# Fitting a nanobody to elongation factor P

A proline on a helical stretch of the target sits among three nanobody side chains, one from each binding loop (CDR). The target is bacterial translation elongation factor P, and the site also takes in nearby strands. Every structure and outcome here is a computational prediction, and none comes from an experiment.

Target sequence: MPVRLARTTVSTSQSGIPNGPEVSMVSASQLRTGMAIKYQGQDYRVVAAEYHPGQGKMGGTTHARLQNLSTGTFWEHSFRSDLKLEDMAVEKQTLEFLYANDDQCCFMNPETYEQTEIANVIVGPQAVFLEPGMRLPVEFVEGRPVSVSFPDMLEVKIADTAPPTHQQQDSTFKPAKLENGIEVMVPQFVKTRDVIRLDLQTMKYMDRVKTDAKAKNA

Starting nanobody: ELQLVESGGGLVQAGGSLTVSCAASGFTFGLYLMGWSRQAPGKERELVAAIDYLGGTDYADTVKGRFTISRDNAKNTLYLQMNSLKPEDTAMYYCAAAFAKGITLFVEDYDYWGQGTQVTVSG

A model of the two together, with the target as the first chain:
């Protein structure tokens, strides 16, 4: 035998598991945000994971926050960190929004023109900000859309709000209506037709967009 | 700012029923995940029911089948109907809100809280 056993083992080669099962496996200690796993007959997206090392003969644990991909329900579980879990490939595509109805948002791949209908529960409440032609990342697991990513911030124009007042100094916030009809709370200095930056994860006012010439003097 | 105001608490006999309400203002109520939590004396706060912006619901095992969460988006009001009440249900009940895509029964996921309404179940 000119070659060693170690080289034969290496020649099974893998950037992961060698020619073994079609199933990809990870240990629970390897879980990271954005992974997808199967566990006890259910598919989950990993929202967060935290490894807690063990002491002595006690193995570590991994506390994971998971979202069930069928029900959308969040679940937390502590795995033994050496537990092997089937992980699933997550594919990302940028899709263009076309239109929505009461149950679904319709998107199109801008390169292939193939249309994908994504349930409103998957898109989430940020769907109120969708406009035709808007392009967003979409994650797929086994050909199914499982996540639509909105930007963290959006510039939005104030359609209507009360004029500024000085009489409520201990409360600096007032209601404002956006052009899409959504109500948000803004500082008293914000005016109708101002453009604001809105945090799309919390729906909170971030700041006001300033014009360069006017902003120099204010 | 965003306000959540609970009402409808009171004293009720074991086996009885009670509805608590939460009036919301300062945000577009229909877009939010809403929940009811409770805290009994000497215990940690726990989420007992949640309802997402599309009307999907989830319940803690301790109340499943007895409690019903509902929302009226036209009135910006959240409800909890509590039936078959037990002395163990005695607690301060809090309304909670979060802007979230999925239902959660984890207290840490809720950003806005009311001041609570007391429910006391006598045996």
């Amino acid at each position: 035998m000119p070659v060693r056993l170690a080289r034969t083992t290496v020649s099974t080669s893998q950037s992961g598991i060698p020619n073994g099962p079609e199933v990809s496996m990870v240990s629970a200690s390897q879980l990271r945000t954005g992974m997808a796993i199967k566990y006890q007959g259910q598919d989950y997206r990993v929202v967060a994971a935290e490894y807690h090392p063990g002491q002595g003969k006690m193995g570590g644990t991994t506390h994971a926050r998971l979202q069930n991909l069928s029900t959308g329900t969040f679940w937390e579980h502590s795995f033994r960190s050496d537990l092997k879990l089937e992980d699933m490939a997550v594919e990302k595509q940028t899709l263009e929004f076309l239109y929505a109805n009461d149950d679904q948002c319709c998107f199109m791949n801008p390169e292939t023109y193939e249309q994908t209908e994504i349930a409103n529960v998957i898109v989430g409440p940020q769907a109120v900000f969708l406009e035709p032609g808007m392009r967003l990342p979409v994650e797929f697991v086994e050909g199914r859309p499982v996540s639509v990513s909105f930007p963290d911030m959006l510039e939005v124009k104030i359609a209507d709000t009360a004029p500024p007042t000085h009489q409520q100094q201990d409360s600096t916030f007032k209601p404002a209506k956006l052009e899409n009809g959504i109500e948000v709370m803004v500082p008293q200095f914000v005016k109708t037709r101002d453009v604001i930056r809105l945090d799309l994860q919390t729906m909170k006012y971030m700041d006001r967009v300033k014009t360069d010439a006017k902003a120099k003097n204010a | 700012e965003l306000q959540l105001v609970e009402s409808g608490g009171g004293l009720v006999q074991a086996g009885g029923s009670l509805t608590v309400s939460c009036a919301a203002s300062g945000f577009t109520f229909g877009l939010y995940l809403m929940g009811w939590s409770r805290q009994a004396p000497g215990k940690e706060r726990e989420l007992v029911a949640a309802i997402d912006y599309l009307g999907g619901t989830d319940y803690a095992d301790t109340v499943k089948g007895r409690f019903t969460i509902s929302r009226d988006n036209a009135k910006n009001t959240l409800y909890l109907q509590m039936n078959s009440l037990k002395p163990e249900d005695t607690a301060m009940y809090y309304c909670a809100a979060a802007f979230a895509k999925g239902i959660t029964l984890f207290v840490e996921d809720y950003d806005y809280w009311g001041q609570g309404t007391q429910v006391t179940v006598s045996g």

Residues are numbered sequentially along each chain, not by an antibody scheme. Each design is compared with the baseline, the best design so far.

## CDR1 and CDR2 beside the proline

The binder's Y53 rests on target G124 and P125 and hydrogen-bonds to the N120 backbone, while its Y32 grazes target T202 and M203. If we make Y32→L/Y53→D, do we lose affinity?

Yes, predicted affinity falls sharply, and no reliable pose emerges. Aspartate probably cannot cover the proline as a ring does, though either replacement could be responsible.

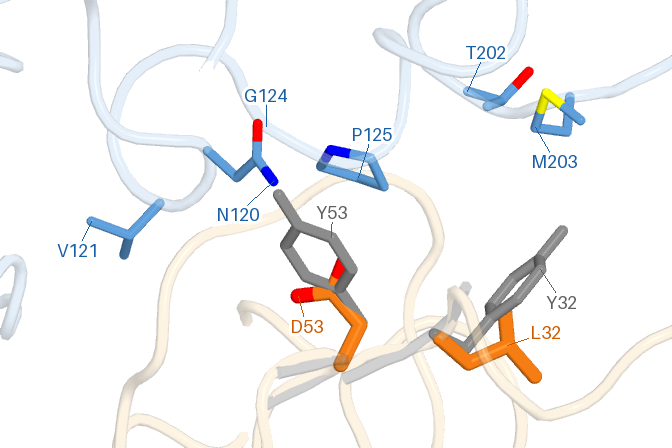
Y32→L/Y53→D laid onto the earlier pose, with old side chains gray, new ones orange, and target N120, V121, G124, P125, T202 and M203 blue. The close-ups each come from a single predicted structure, whose polar contacts are dashed; the text counts only contacts that most of the models share.

## CDR3 along the target's strands

The binder's G102 lightly touches target Q67, G72 and F74. Does the G102→N design gain or lose affinity?

It is predicted to lose affinity. The asparagine lies against F74, but binder I103 loses its backbone hydrogen bond to that residue. Glycine may allow a loop shape that this pairing needs.

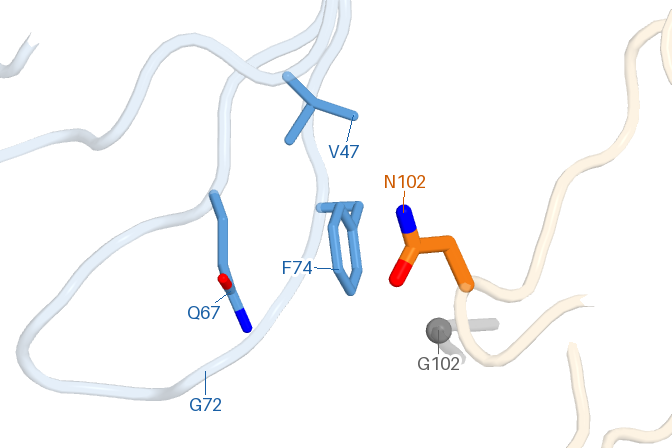
G102→N with target V47, Q67, G72 and F74.

Further along, binder F106 rests against target E76. Is F106→Y a favourable change?

Yes, the prediction is favourable, and this design becomes the baseline. Tyrosine keeps the packing and adds a hydrogen bond to the E76 backbone, presumably through its hydroxyl. Binder K101 also gains a hydrogen bond to target Q126.

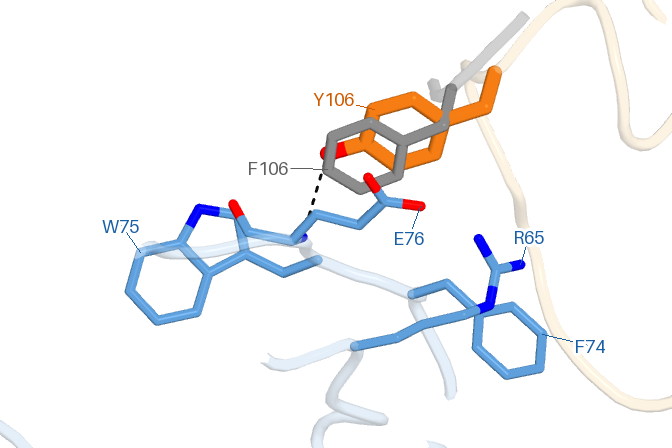
F106→Y with target R65, F74, W75 and E76.

## CDR1 on the hydrophobic patch

The binder's L31 nestles among target P125, V128 and I182. How would L31→Y change the interaction?

It would greatly weaken the modelled interaction, leaving no dependable pose. A long ring with a polar tip may fit poorly on this nonpolar patch.

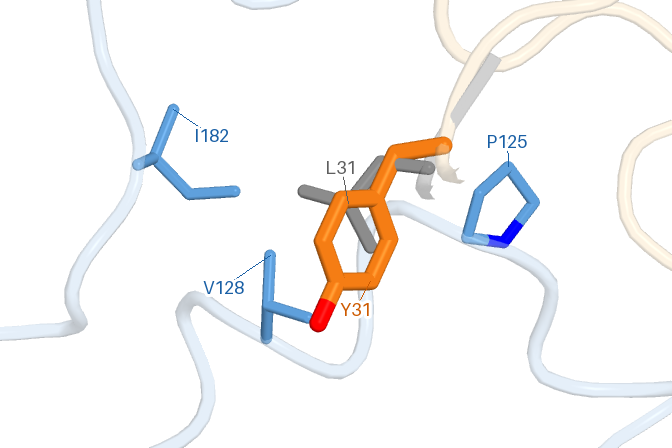
L31→Y with target P125, V128 and I182.

## The length of CDR3

The binder's Y106 now lies against target E76 and bonds to its backbone. If we make Y106→M, do we lose affinity?

Yes, computed affinity drops steeply. Methionine only brushes E76, and binder K101 loses its hydrogen bonds to target Q126 and V148. The ring may help steady the whole loop in a way a flexible chain cannot.

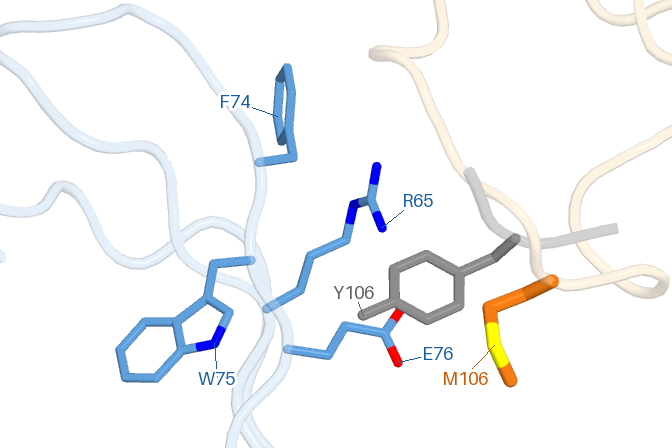
Y106→M with target R65, F74, W75 and E76.

Back at binder G102, which skims target Q67, G72 and F74, does G102→S gain or lose affinity?

It loses a great deal of predicted affinity, and the pose becomes uncertain. Serine fares worse than the larger asparagine, so bulk alone is no explanation. Both results fit a need for glycine's backbone freedom.

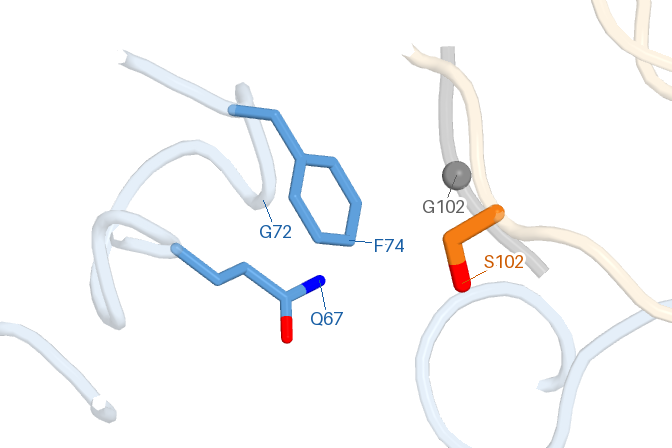
G102→S with target Q67, G72 and F74.

The binder's A98, near the start of CDR3, makes no lasting contact with the target. Is A98→L favourable for binding?

Yes, it is predicted to be, and L98 joins the baseline. The leucine makes no lasting contact either, while binder K101 settles against target G124 and gives up its bond to Q126. An effect on loop shape is possible, but the contacts do not clearly explain the gain.

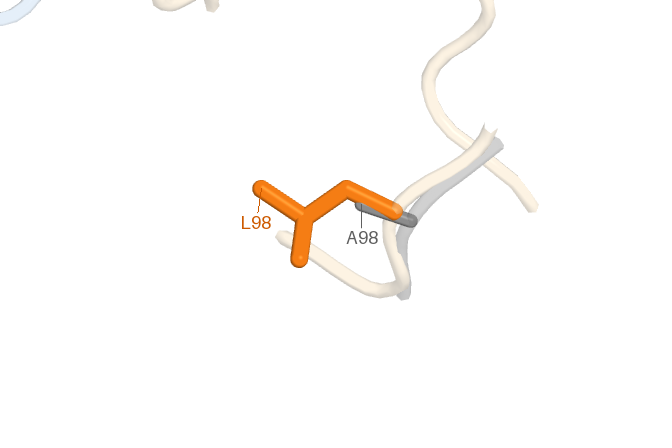
A98→L, with no target residue near enough to draw.

The binder's T104 leans on target F74, and its Y112 just reaches target K204. How would T104→M/Y112→A change the interaction?

It would be expected to weaken it. Methionine still leans on F74, while alanine has no steady contact. The cost could lie in the longer chain at 104 or the missing ring at 112, and this pair cannot separate them.

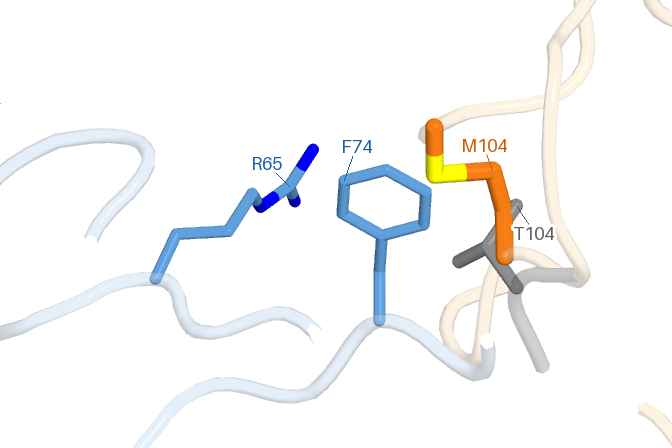
T104→M with target R65 and F74.

## Around the target's P125 and F74

The binder's L31 contacts target P125, V128 and I182, and its Y32 sits at the fringe of target T202 and M203. If we make L31→F/Y32→F, do we lose affinity?

Yes, predicted affinity falls. F31 keeps V128 and I182 but misses P125, and F32 has no stable contact. Binder F99 also leaves target T202, although binder Y106 picks up target W75. The changed CDR1 may seat less snugly.

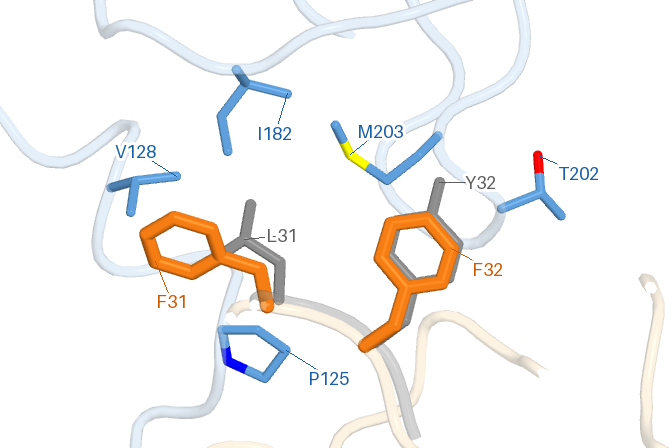
L31→F/Y32→F with target P125, V128, I182, T202 and M203.

The binder's A100 grazes target P125, while its Y106 both packs and hydrogen-bonds at target E76. Does A100→I/Y106→L gain or lose affinity?

It loses computed affinity. I100 reaches target F74, binder K101 gains a backbone hydrogen bond with target Q67, and L106 still touches E76 but no longer bonds to it. Losing the tyrosine plausibly outweighs the additions, though I100 may carry its own cost.

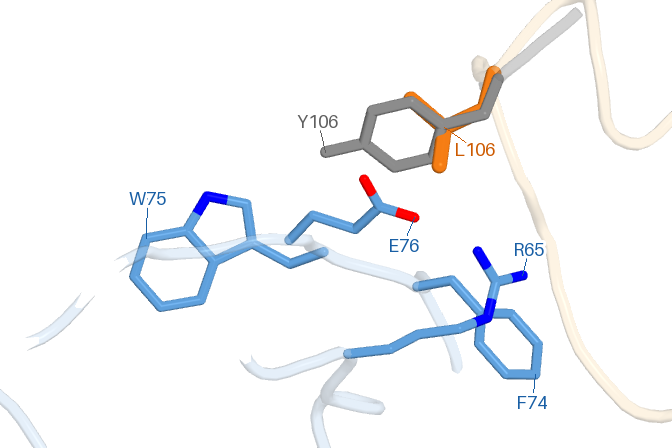
Y106→L with target R65, F74, W75 and E76.

In this baseline, binder Y53 covers target G124 and P125 and hydrogen-bonds to the backbones of N120 and G124. Is Y53→L a favourable change?

No, the prediction is strongly unfavourable, with no trustworthy pose. Leucine is hydrophobic but has neither a flat ring nor a hydroxyl. Together with the earlier design containing aspartate here, this suggests that the spot depends on tyrosine's mix of packing and hydrogen bonding.

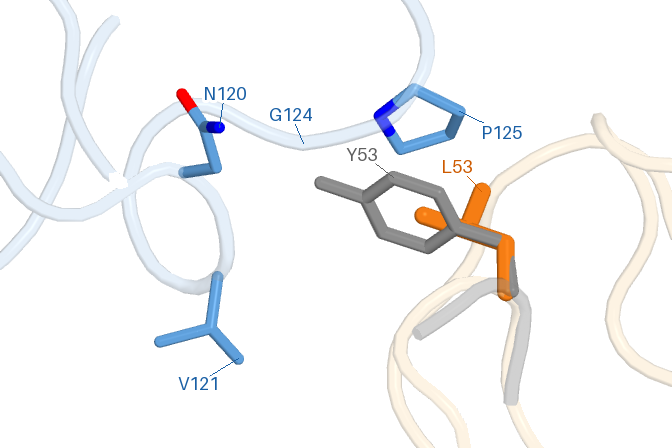
Y53→L laid onto the earlier pose, with target N120, V121, G124 and P125.

Return to binder L31, against target P125, V128 and I182. How would L31→F alone change the interaction?

It would weaken the predicted interaction, even with binder Y32 intact. Phenylalanine touches the same residues, so the contacts do not explain the loss. Since tyrosine also fares poorly, the patch probably suits leucine's shape better than a ring.

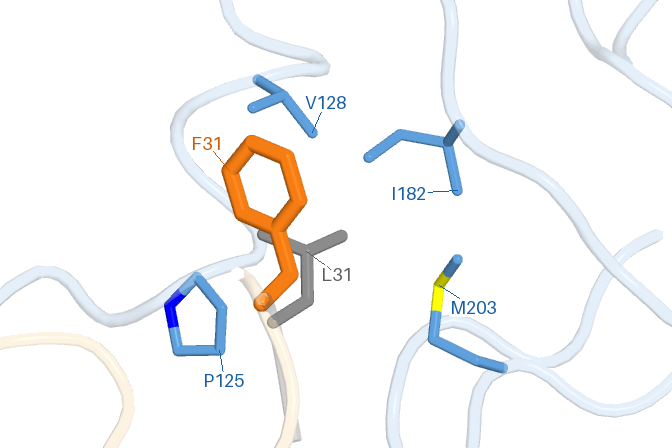
L31→F with target P125, V128, I182 and M203.

## The strand edge and its charges

The binder's I103 pairs backbone to backbone with target G72 and F74. If we make I103→Y, do we lose affinity?

Yes, modelled affinity falls a long way. The pose shifts, and the tyrosine lies against target V121 instead. Binder L31 loses target V128, and binder Y53 loses its bonds to target N120 and G124. The ring probably cannot fit while the backbones stay paired, so even a backbone contact can restrict the side chain.

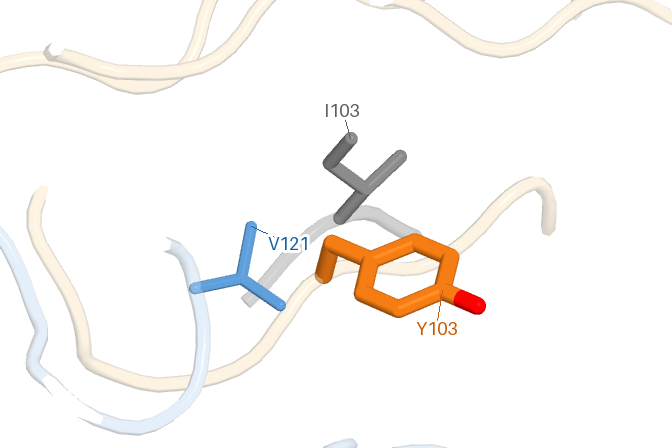
I103→Y with target V121, the old binder laid onto the new pose.

The binder's D52, in CDR2, has no steady target contact, and its E108, in CDR3, sits near the target's E76, another negative charge. Does D52→N/E108→K gain or lose affinity?

It gains predicted affinity, and both replacements are kept. K108 forms a salt bridge with E76, although it also approaches the target's positive R65. Turning repulsion into attraction is a likely reason, but N52, still without steady contact, may contribute indirectly.

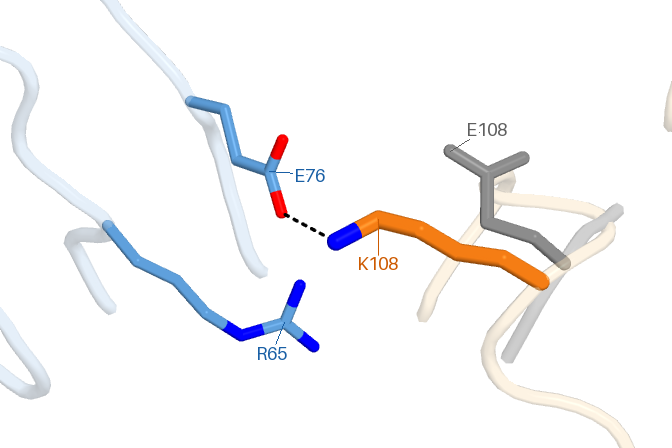
E108→K with target R65 and E76.

## The whole interface

The best design carries D52→N/A98→L/F106→Y/E108→K. Its predicted binding is far better than the starting nanobody's, and its interface is modelled with confidence.

Final nanobody: ELQLVESGGGLVQAGGSLTVSCAASGFTFGLYLMGWSRQAPGKERELVAAINYLGGTDYADTVKGRFTISRDNAKNTLYLQMNSLKPEDTAMYYCAALFAKGITLYVKDYDYWGQGTQVTVSG

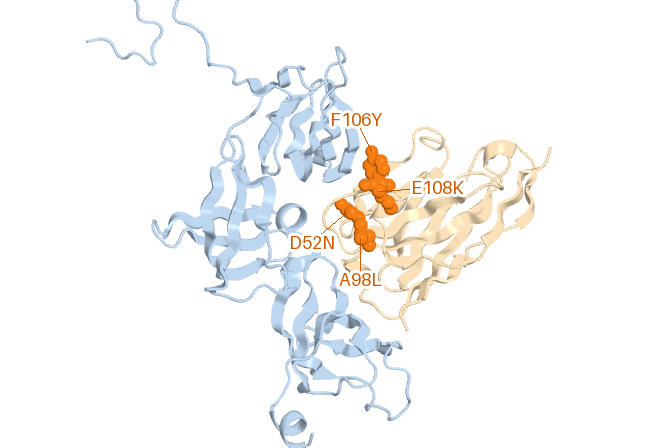
The final complex, with the target pale blue, the binder pale orange and the side chains that differ from the start as orange spheres.

Around the target's P125, the predictions favour a binder with leucine at 31 for the hydrophobic patch and tyrosine at 53 to pack and bond to the backbone. Binder T28, L54, F99 and K101 also carry this side of the interface, though no design tests alternatives to them.

Along the target's F74 strand, they favour a binder with flexible glycine at 102, isoleucine at 103 with its backbone paired, and a hydrogen-bonding ring at 106. Binder K108 and D109 meet target E76 and R65 with opposite charges, and leucine at 98 appears to help without steady contact.

The predictions argue against aromatic rings at binder position 31, tyrosine at 103, adding a side chain at 102, and trading the tyrosines at 53 or 106 for non-aromatic residues.